Reshaping a nanobody against a HicB family antitoxin

The target, a type II toxin-antitoxin system HicB family antitoxin from Chloroflexota (possibly one domain of it): MNVDDYLQRPYTRILESDETGGWSARVLELEGCFSGGDTPDEANRNLSEAMSLWIEFQLEHGYEIPEPIDPATRWDEEDAPAARREAAPAA

The starting nanobody: QVQLQESGGGLVQAGGSLRLSCAASGNLSSFVAVGWYRQAPGKEREFVAGIVRGVGTNYADSVKGRFTISRDNAKNTVYLQMNSLKPEDTAVYYCAVGRIAVGLFGLPMDYWGQGTQVTVSS

Predicted starting complex, target first:
């Protein structure tokens, strides 16, 4: 997979306003992948750039790239109409 | 567009102290990373100290315990307190800020100051 292929995958982005008025963003699954901006849109665009550099570094060095955390698996076990009645509680 | 201006450099005797300041023209809180770098004659620019929002501070091994980075968002300023200075600390010191941080120690900085000379005499 190349950088663009990873960018299409469903990684989780977390945007937060800062106490001092700025915005920060991070990728949940990618430790050390951060961005900032004056607005949430700017922080999010910068996060895509940060993701590209993060992934490029890992590919260049042959390091592992974490898989996206899949909330749909959790959703399918708990919220699907038929499966909701049948799903066992997670531990 | 952000402009950074360092001040507080100069000549100091070994064992002395200096406090560098870096005034930013933009909102410092919009940058996820702030830091100080230095470049001695004939050497590559090297990381000295940095703050990454949500992570904390980090220092080069050569300055740990002697230098302290801090920021004052209300004054839009980054500081470097340098204590127990040594001749090998002689360098041009640069303030830098970044809108992205990549990896544990990779800080691709977007804006740099022009630098301030620190000279430590023996």
């Amino acid at each position: 997979m190349n950088v663009d292929d990873y960018l299409q995958r469903p990684y989780t982005r977390i945007l937060e306003s800062d106490e001092t008025g700025g915005w920060s963003a991070r990728v949940l699954e990618l430790e050390g992948c951060f961005s900032g901006g004056d607005t949430p849109d700017e922080a999010n665009r910068n996060l895509s750039e940060a993701m590209s550099l993060w992934i490029e570094f890992q590919l260049e060095h042959g390091y592992e790239i974490p898989e996206p955390i899949d909330p749909a698996t959790r959703w399918d076990e708990e919220d699907a109409p038929a499966a909701r009645r049948e799903a066992a509680p997670a531990a | 567009q952000v402009q950074l201006q360092e001040s507080g450099g100069g000549l100091v005797q070994a064992g002395g102290s200096l406090r560098l300041s870096c005034a930013a023209s933009g909102n410092l809180s919009s940058f996820v990373a702030v830091g100080w770098y230095r470049q001695a004659p004939g050497k590559e620019r090297e990381f000295v100290a940095g703050i990454v929002r949500g992570v904390g501070t980090n220092y080069a091994d050569s300055v740990k315990g002697r230098f302290t980075i801090s920021r004052d968002n209300a004054k839009n300023t980054v500081y470097l307190q340098m204590n127990s200075l040594k001749p090998e600390d002689t360098a041009v010191y640069y303030c830098a800020v970044g809108r992205i941080a990549v990896g544990l120690f990779g800080l691709p900085m977007d804006y740099w100051g022009q630098g301030t000379q620190v000279t430590v005499s023996s």

The site combined the target's strands, notably F34 through G37, with a helical face running from E42 to Q58 and loop residues T20, G32 and D38. The nanobody's CDR3 paired backbone to backbone with target G32, F34 and G36 while reaching toward the helix. CDR1 lay near T20 and D38, and CDR2 near D18 and F34. Residues are numbered sequentially along each chain, not by an antibody scheme.

Every structure and every change in binding described here was computed, not measured. Each mutant carried swaps in the nanobody and was compared with the incumbent, the best design up to that point.

1. R99G. In CDR3, R99 made a backbone hydrogen bond with target G36 and a salt bridge with E42. Replacing it was computed to be highly unfavorable. The mutant had no reliable pose, but glycine gives up the charge and loosens the backbone, and either could have mattered.

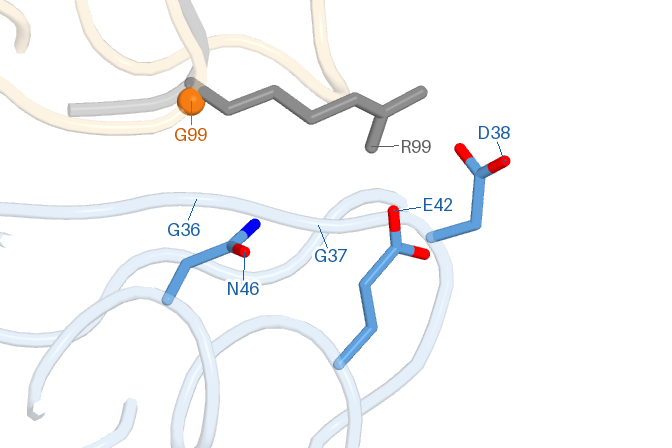
R99G near target G36, D38 and E42, with the old side chain in gray, the new in orange and the target's residues in blue. Here and below, any dashes link polar atoms that lie close in one sampled model; the text goes by what most predictions agree on, which may be fewer bonds.

2. V32L. CDR1's V32 rested against target F34 and S35. With leucine, the modelled interface deteriorated. L32 kept both neighbors and R99 gained contact with target N46, but CDR2's V52 and R53 lost touch with F34 and S24, respectively. The longer side chain may have nudged CDR2 away.

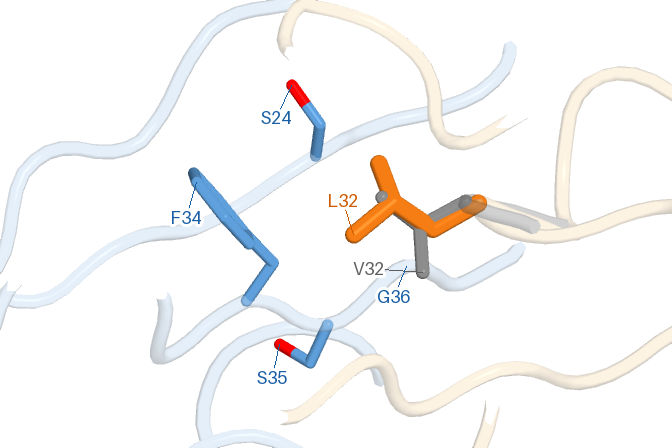
V32L beside target S24, F34 and S35.

3. S29F+S30T+I100Y. In CDR1, S29 hydrogen-bonded to target T20 and G22, and S30 to G37 and D38. In CDR3, I100 sat among target S35, N46, E49 and A50. The calculation strongly disfavored this mutant and could not place it with confidence. Aromatic rings may have crowded these positions, though no single swap can be blamed.

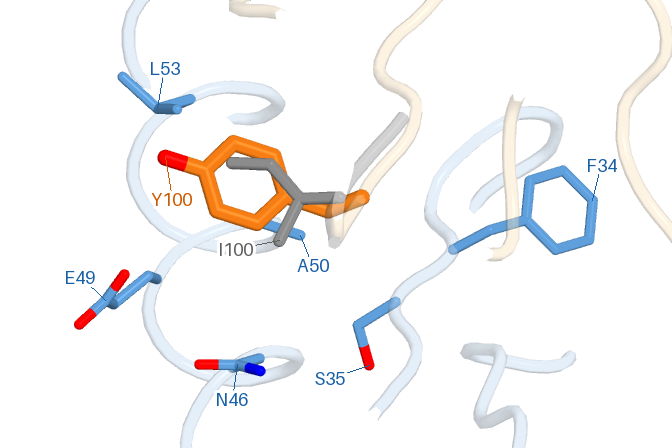
I100Y among target S35, N46, E49 and A50.

4. S30Y+V32I+A101R. S30 lay against target G37 and D38, V32 against F34 and S35, and CDR3's A101 paired with the backbone of F34. The predicted effect was strongly negative. No dependable pose emerged. All the replacements were larger, so crowding along the target strand is a plausible cause.

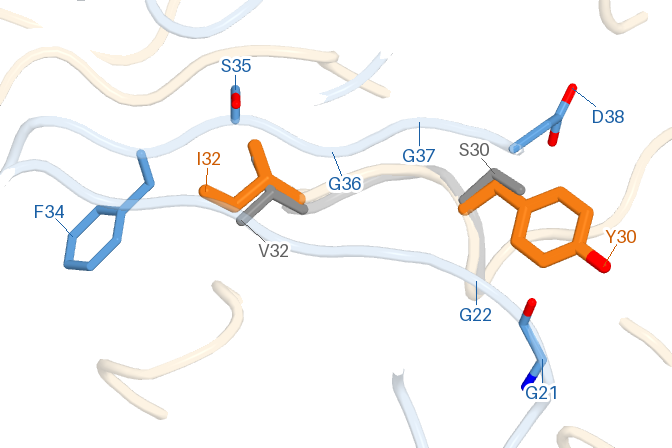
S30Y and V32I laid onto the incumbent's pose, near target F34 through D38.

5. I100T. I100 occupied the space between the target's strand at S35 and its helix at N46, E49 and A50. Threonine was predicted to diminish binding, and the pose became uncertain. It keeps isoleucine's branching near the backbone but is shorter and polar, so it probably filled this space less well.

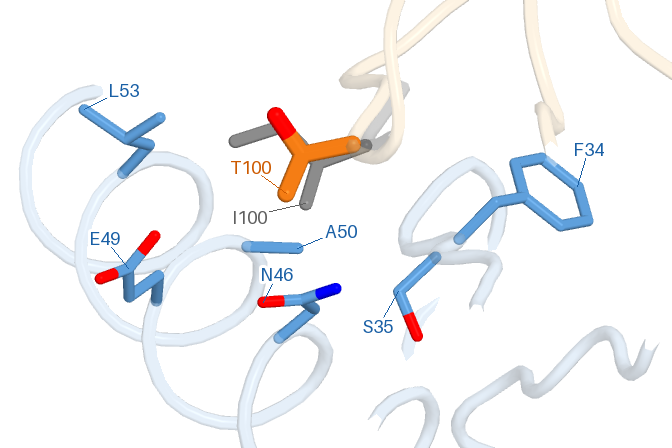
I100T with target S35, N46, E49 and A50.

6. S30N+I100P+P108I. S30 bonded to target G37 and D38, I100 bridged strand and helix, and CDR3's P108 only grazed target L53. The modelled interface deteriorated sharply, leaving no trustworthy pose. Removing one proline and adding another could have reshaped CDR3, although S30N may also have contributed.

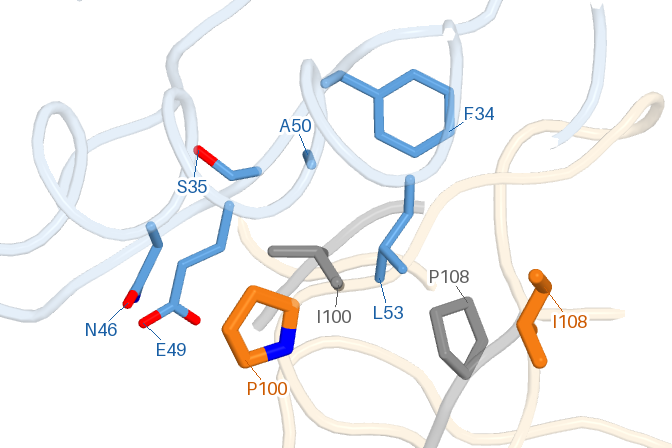
I100P and P108I with target F34, N46, A50 and L53.

7. S29Y+S30N+R53H. The serines tied CDR1 to target T20, G22, G37 and D38, while R53 formed a salt bridge with D18 and touched S24. This combination was computed to be unfavorable. With the pose unresolved and several polar contacts at stake together, the cause remained unclear.

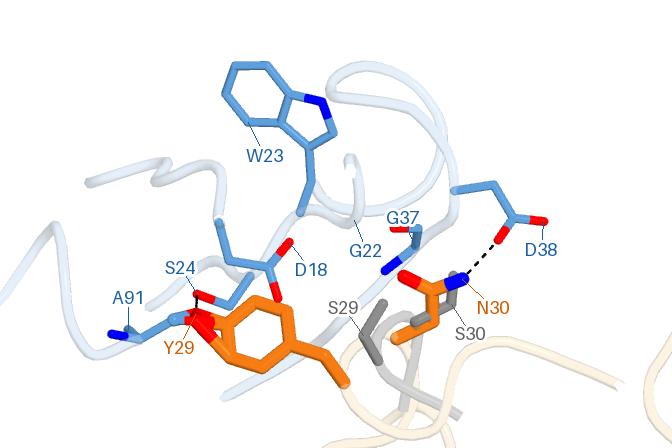
S30N and S29Y near target D18, G22, G37 and D38.

8. A101L. A101 made a backbone hydrogen bond with target F34 and also nestled against that residue. Leucine was predicted to boost binding, and this mutant became the incumbent. L101 kept both interactions, probably covering more of the aromatic ring. The pose also shifted: R99 now reached target N46 and E49, S29 traded T20 and G22 for D38, and S30 lost its hydrogen bond to D38. The gain therefore may not have been purely local.

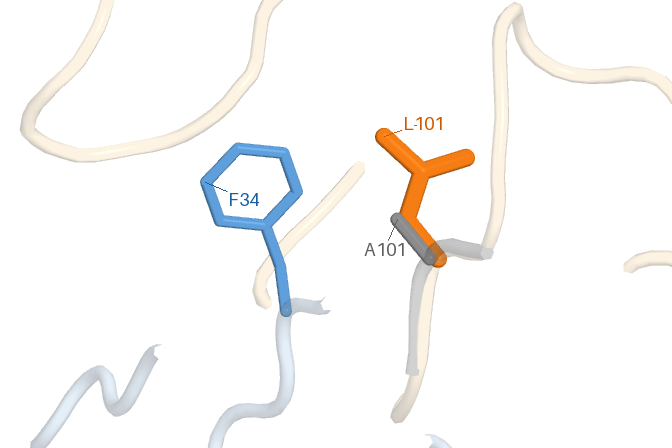
A101L against target F34.

9. R99K+G103R+L104G. R99 bonded to target G36, N46 and E49. Farther along CDR3, G103 made only a backbone hydrogen bond with target G32, and L104 had no lasting contact. The calculation favored the mutant, and all three swaps were carried forward.

Both backbone bonds survived. K99 formed salt bridges with target D38 and E42, while R103 lay along W54, F57 and Q58, hydrogen-bonding to Q58 and the backbone of W54. G104 stayed out of contact. S29 regained T20 and S30 its bond to D38, though I100 left S35 and L107 left L53. Lysine's fit to the acidic patch and arginine's reach to the helix are both plausible reasons, but neither was tested alone.

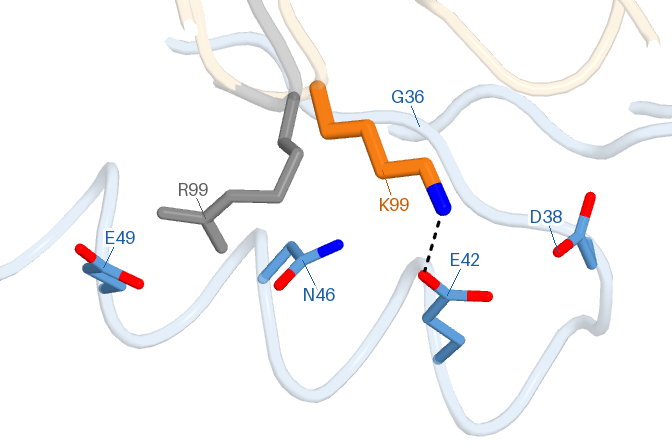
R99K among target G36, D38, E42, N46 and E49.

10. R53S. In the incumbent, R53 had a salt bridge with target D18 and a hydrogen bond to the backbone of G21. The predicted effect of serine was positive, making this the new incumbent. S53 merely brushed target S24, but CDR1 gained: N27 bonded to the backbone of T20, and S29 touched D18 and bonded to G22, while lying less closely against T20. Removing the long arginine may have let CDR1 settle, outweighing the lost salt bridge.

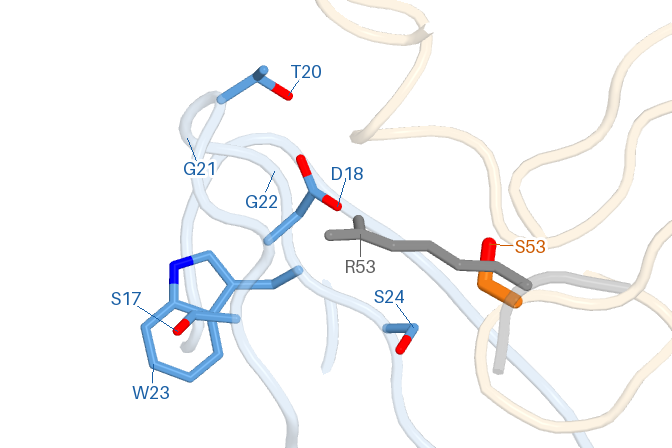
R53S near target D18, G21 and S24.

11. S29E+L101P+V102L. S29 contacted target D18, T20 and G22, L101 paired with F34, and CDR3's V102 sat against A50, L53 and W54. The mutant was heavily disfavored by the calculation and had no credible pose. Proline cannot donate a backbone hydrogen bond, and glutamate would bring negative charge near D18. Either might have hurt, as might the larger residue at 102.

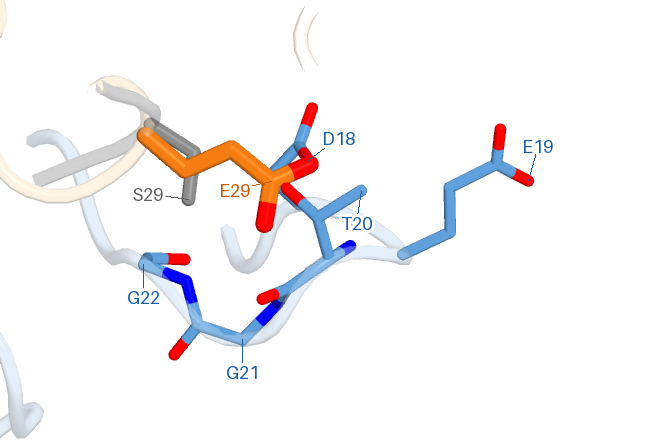
S29E laid onto the incumbent's pose, near target D18, T20 and G22.

12. I100L. I100 now touched target N46, E49 and A50. Its isomer leucine was predicted to diminish binding greatly. L100 kept the same neighbors, but K99 lost close contact with target G37 and E42, and N27 lost its bond to T20. These changes hardly explain so large a drop. Together with I100T, the result suggested a need for both isoleucine's shape and its nonpolar bulk.

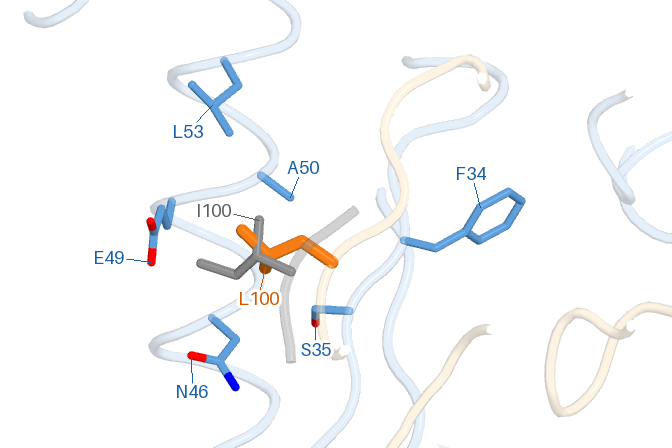
I100L beside target N46, E49 and A50.

13. N27F+V55F+I100L. N27 bonded to the backbone of target T20, CDR2's V55 leaned on F34, and I100 met the helix. The modelled interface deteriorated severely. F27 found no stable partner, F55 stayed on F34, and L100 exchanged N46 for S35. S29 and framework residue N73 both lost target D18, and K99 lay less closely against G36. Since I100L had been costly alone, this said little about the phenylalanines.

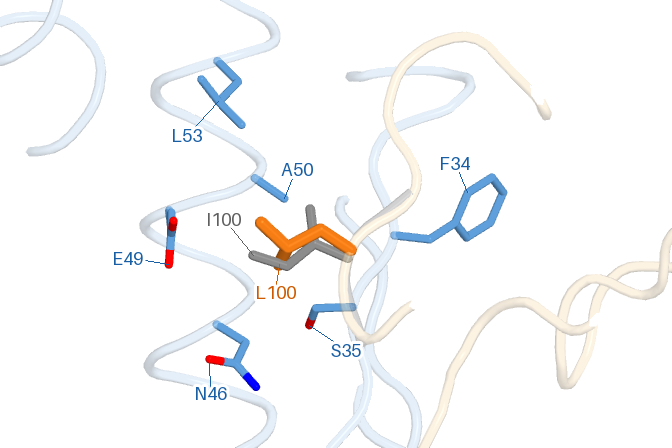
I100L with target S35, N46, E49 and A50.

14. S29A+V32T+G54L. S29 hydrogen-bonded to target T20 and G22, V32 touched F34 and S35, and CDR2's G54 skimmed E16. The predicted effect was markedly negative, and the pose was undetermined. Losing the serine hydroxyl, putting a polar group beside F34 and replacing a flexible glycine were all possible causes.

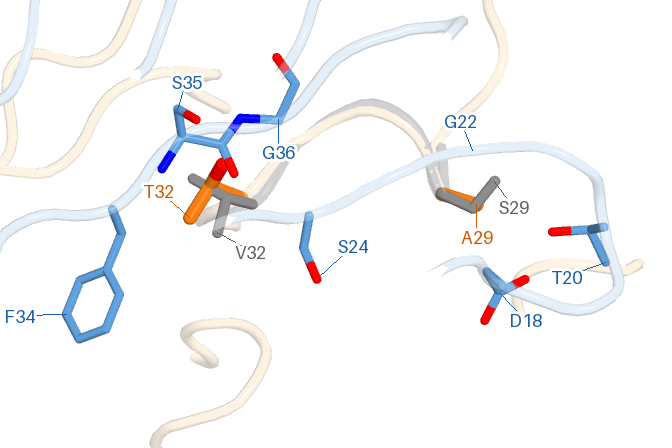
S29A and V32T laid onto the incumbent's pose, near target T20, G22, F34 and S35.

15. N27T+V52I+I100Y. N27 reached target T20, V52 rested on F34, and I100 lay against N46, E49 and A50. These swaps were computed to be very unfavorable, with no convincing pose. As in mutant 3, tyrosine at 100 may have been too bulky, but again it came with other changes.

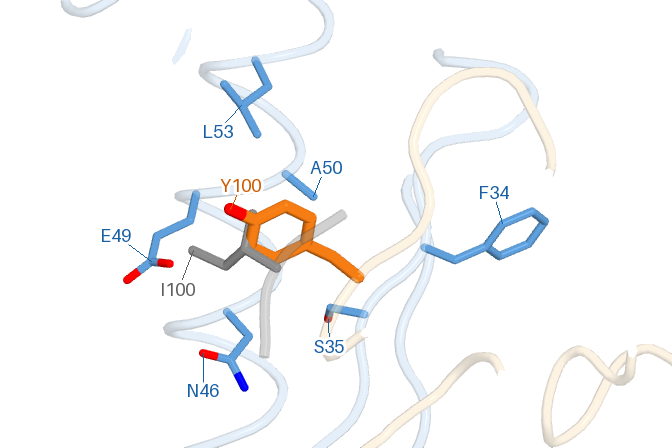
I100Y near target N46, E49 and A50.

16. V52W+S53T+R103S. V52 touched target F34, S53 was at the fringe of S24, and R103 spanned G32, W54, F57 and Q58. The calculation disfavored this mutant. W52 had no persistent contact, and T53 only grazed F34. S103 kept the backbone bond to G32 but lost the helix, although the nanobody's F105 now touched F57. N73 lost target D18, and I100 lost N46. The result was consistent with a useful role for R103's long side chain, without isolating it.

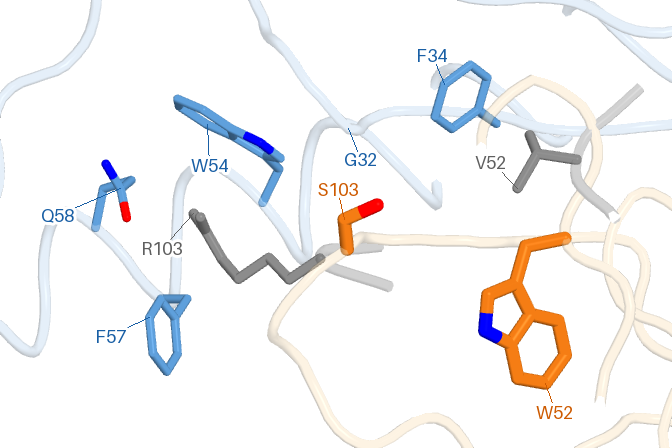
R103S and V52W with target G32, F34, W54, F57 and Q58.

17. K99L. K99 bonded to the backbone of target G36, ran past G37, and formed salt bridges with D38 and E42. Leucine was predicted to diminish binding drastically, and the mutant could not be reliably placed. As neither glycine nor leucine had substituted for a basic residue here, positive charge was probably important.

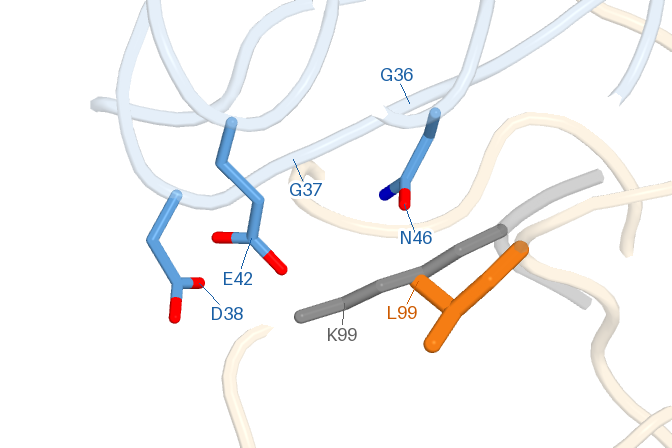
K99L laid onto the incumbent's pose, near target G36, D38 and E42.

18. S29L. S29 sat against target D18 and hydrogen-bonded to T20 and G22. This swap was computed to be strongly unfavorable. L29 touched only T20, without the hydrogen bonds. N27 lost T20, and N73 lost both D18 and T20. A larger, nonpolar side chain seems to have disrupted the polar network around this target loop.

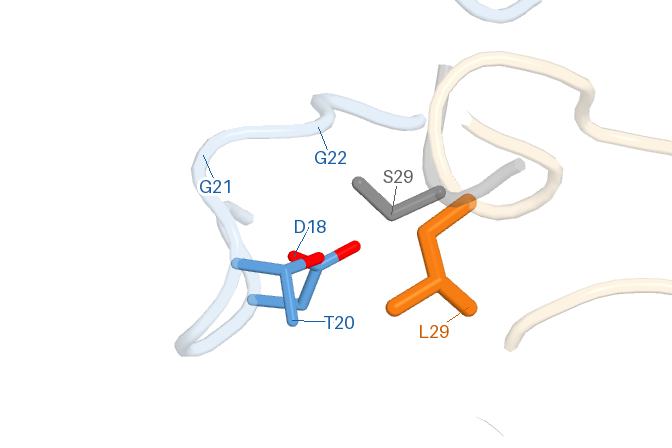
S29L near target D18, T20 and G22.

19. V32Y+K99Y+R103T. V32 lay on target F34 and S35, K99 engaged D38 and E42, and R103 reached W54, F57 and Q58. The predicted effect was large and negative, with no well-defined pose. The mutant removed two positive charges facing an acidic target and added bulk where even leucine had been disfavored, so several causes were likely.

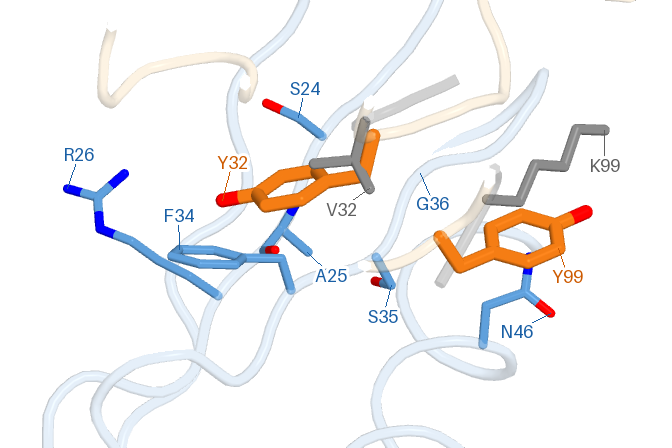
K99Y and V32Y laid onto the incumbent's pose, near target F34, S35, G36 and N46.

The best design overall was mutant 10, carrying R53S+R99K+A101L+G103R+L104G. Its predicted binding was far better than the starting nanobody's, and its interface was modelled with confidence.

The final sequence: QVQLQESGGGLVQAGGSLRLSCAASGNLSSFVAVGWYRQAPGKEREFVAGIVSGVGTNYADSVKGRFTISRDNAKNTVYLQMNSLKPEDTAVYYCAVGKILVRGFGLPMDYWGQGTQVTVSS

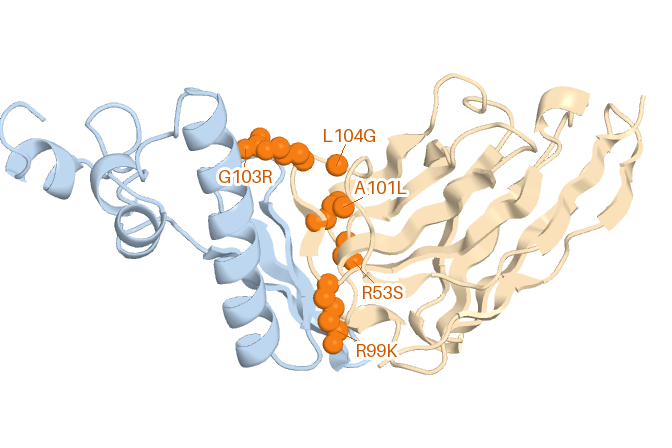
The final complex, with the target in pale blue, the nanobody in pale orange and the side chains that differ from the start as orange spheres.

For this target, the predictions favor a CDR3 whose backbone at 99, 101 and 103 pairs with target G36, F34 and G32. They favor a positive side chain at 99 near the acidic D38 and E42, isoleucine at 100 against the helix, and leucine over alanine at 101 on F34. V102 covered target A50, L53 and W54, and R103 extended to F57 and Q58, though neither position was varied alone.

Outside CDR3, the calculations favor compact residues: valine at 32, joined around target F34 by V52 and V55, and serine over arginine at 53. The best model used small polar side chains at 27, 29 and 30, along with N73, to hydrogen-bond with the target's D18 to G22 stretch and with G37 and D38.

The predictions argue against removing the charge at 99, replacing isoleucine at 100 even with leucine, or putting leucine at 29 or 32. Mutants that added aromatic residues, or prolines within the paired stretch of CDR3, were also disfavored, although those swaps always came with others.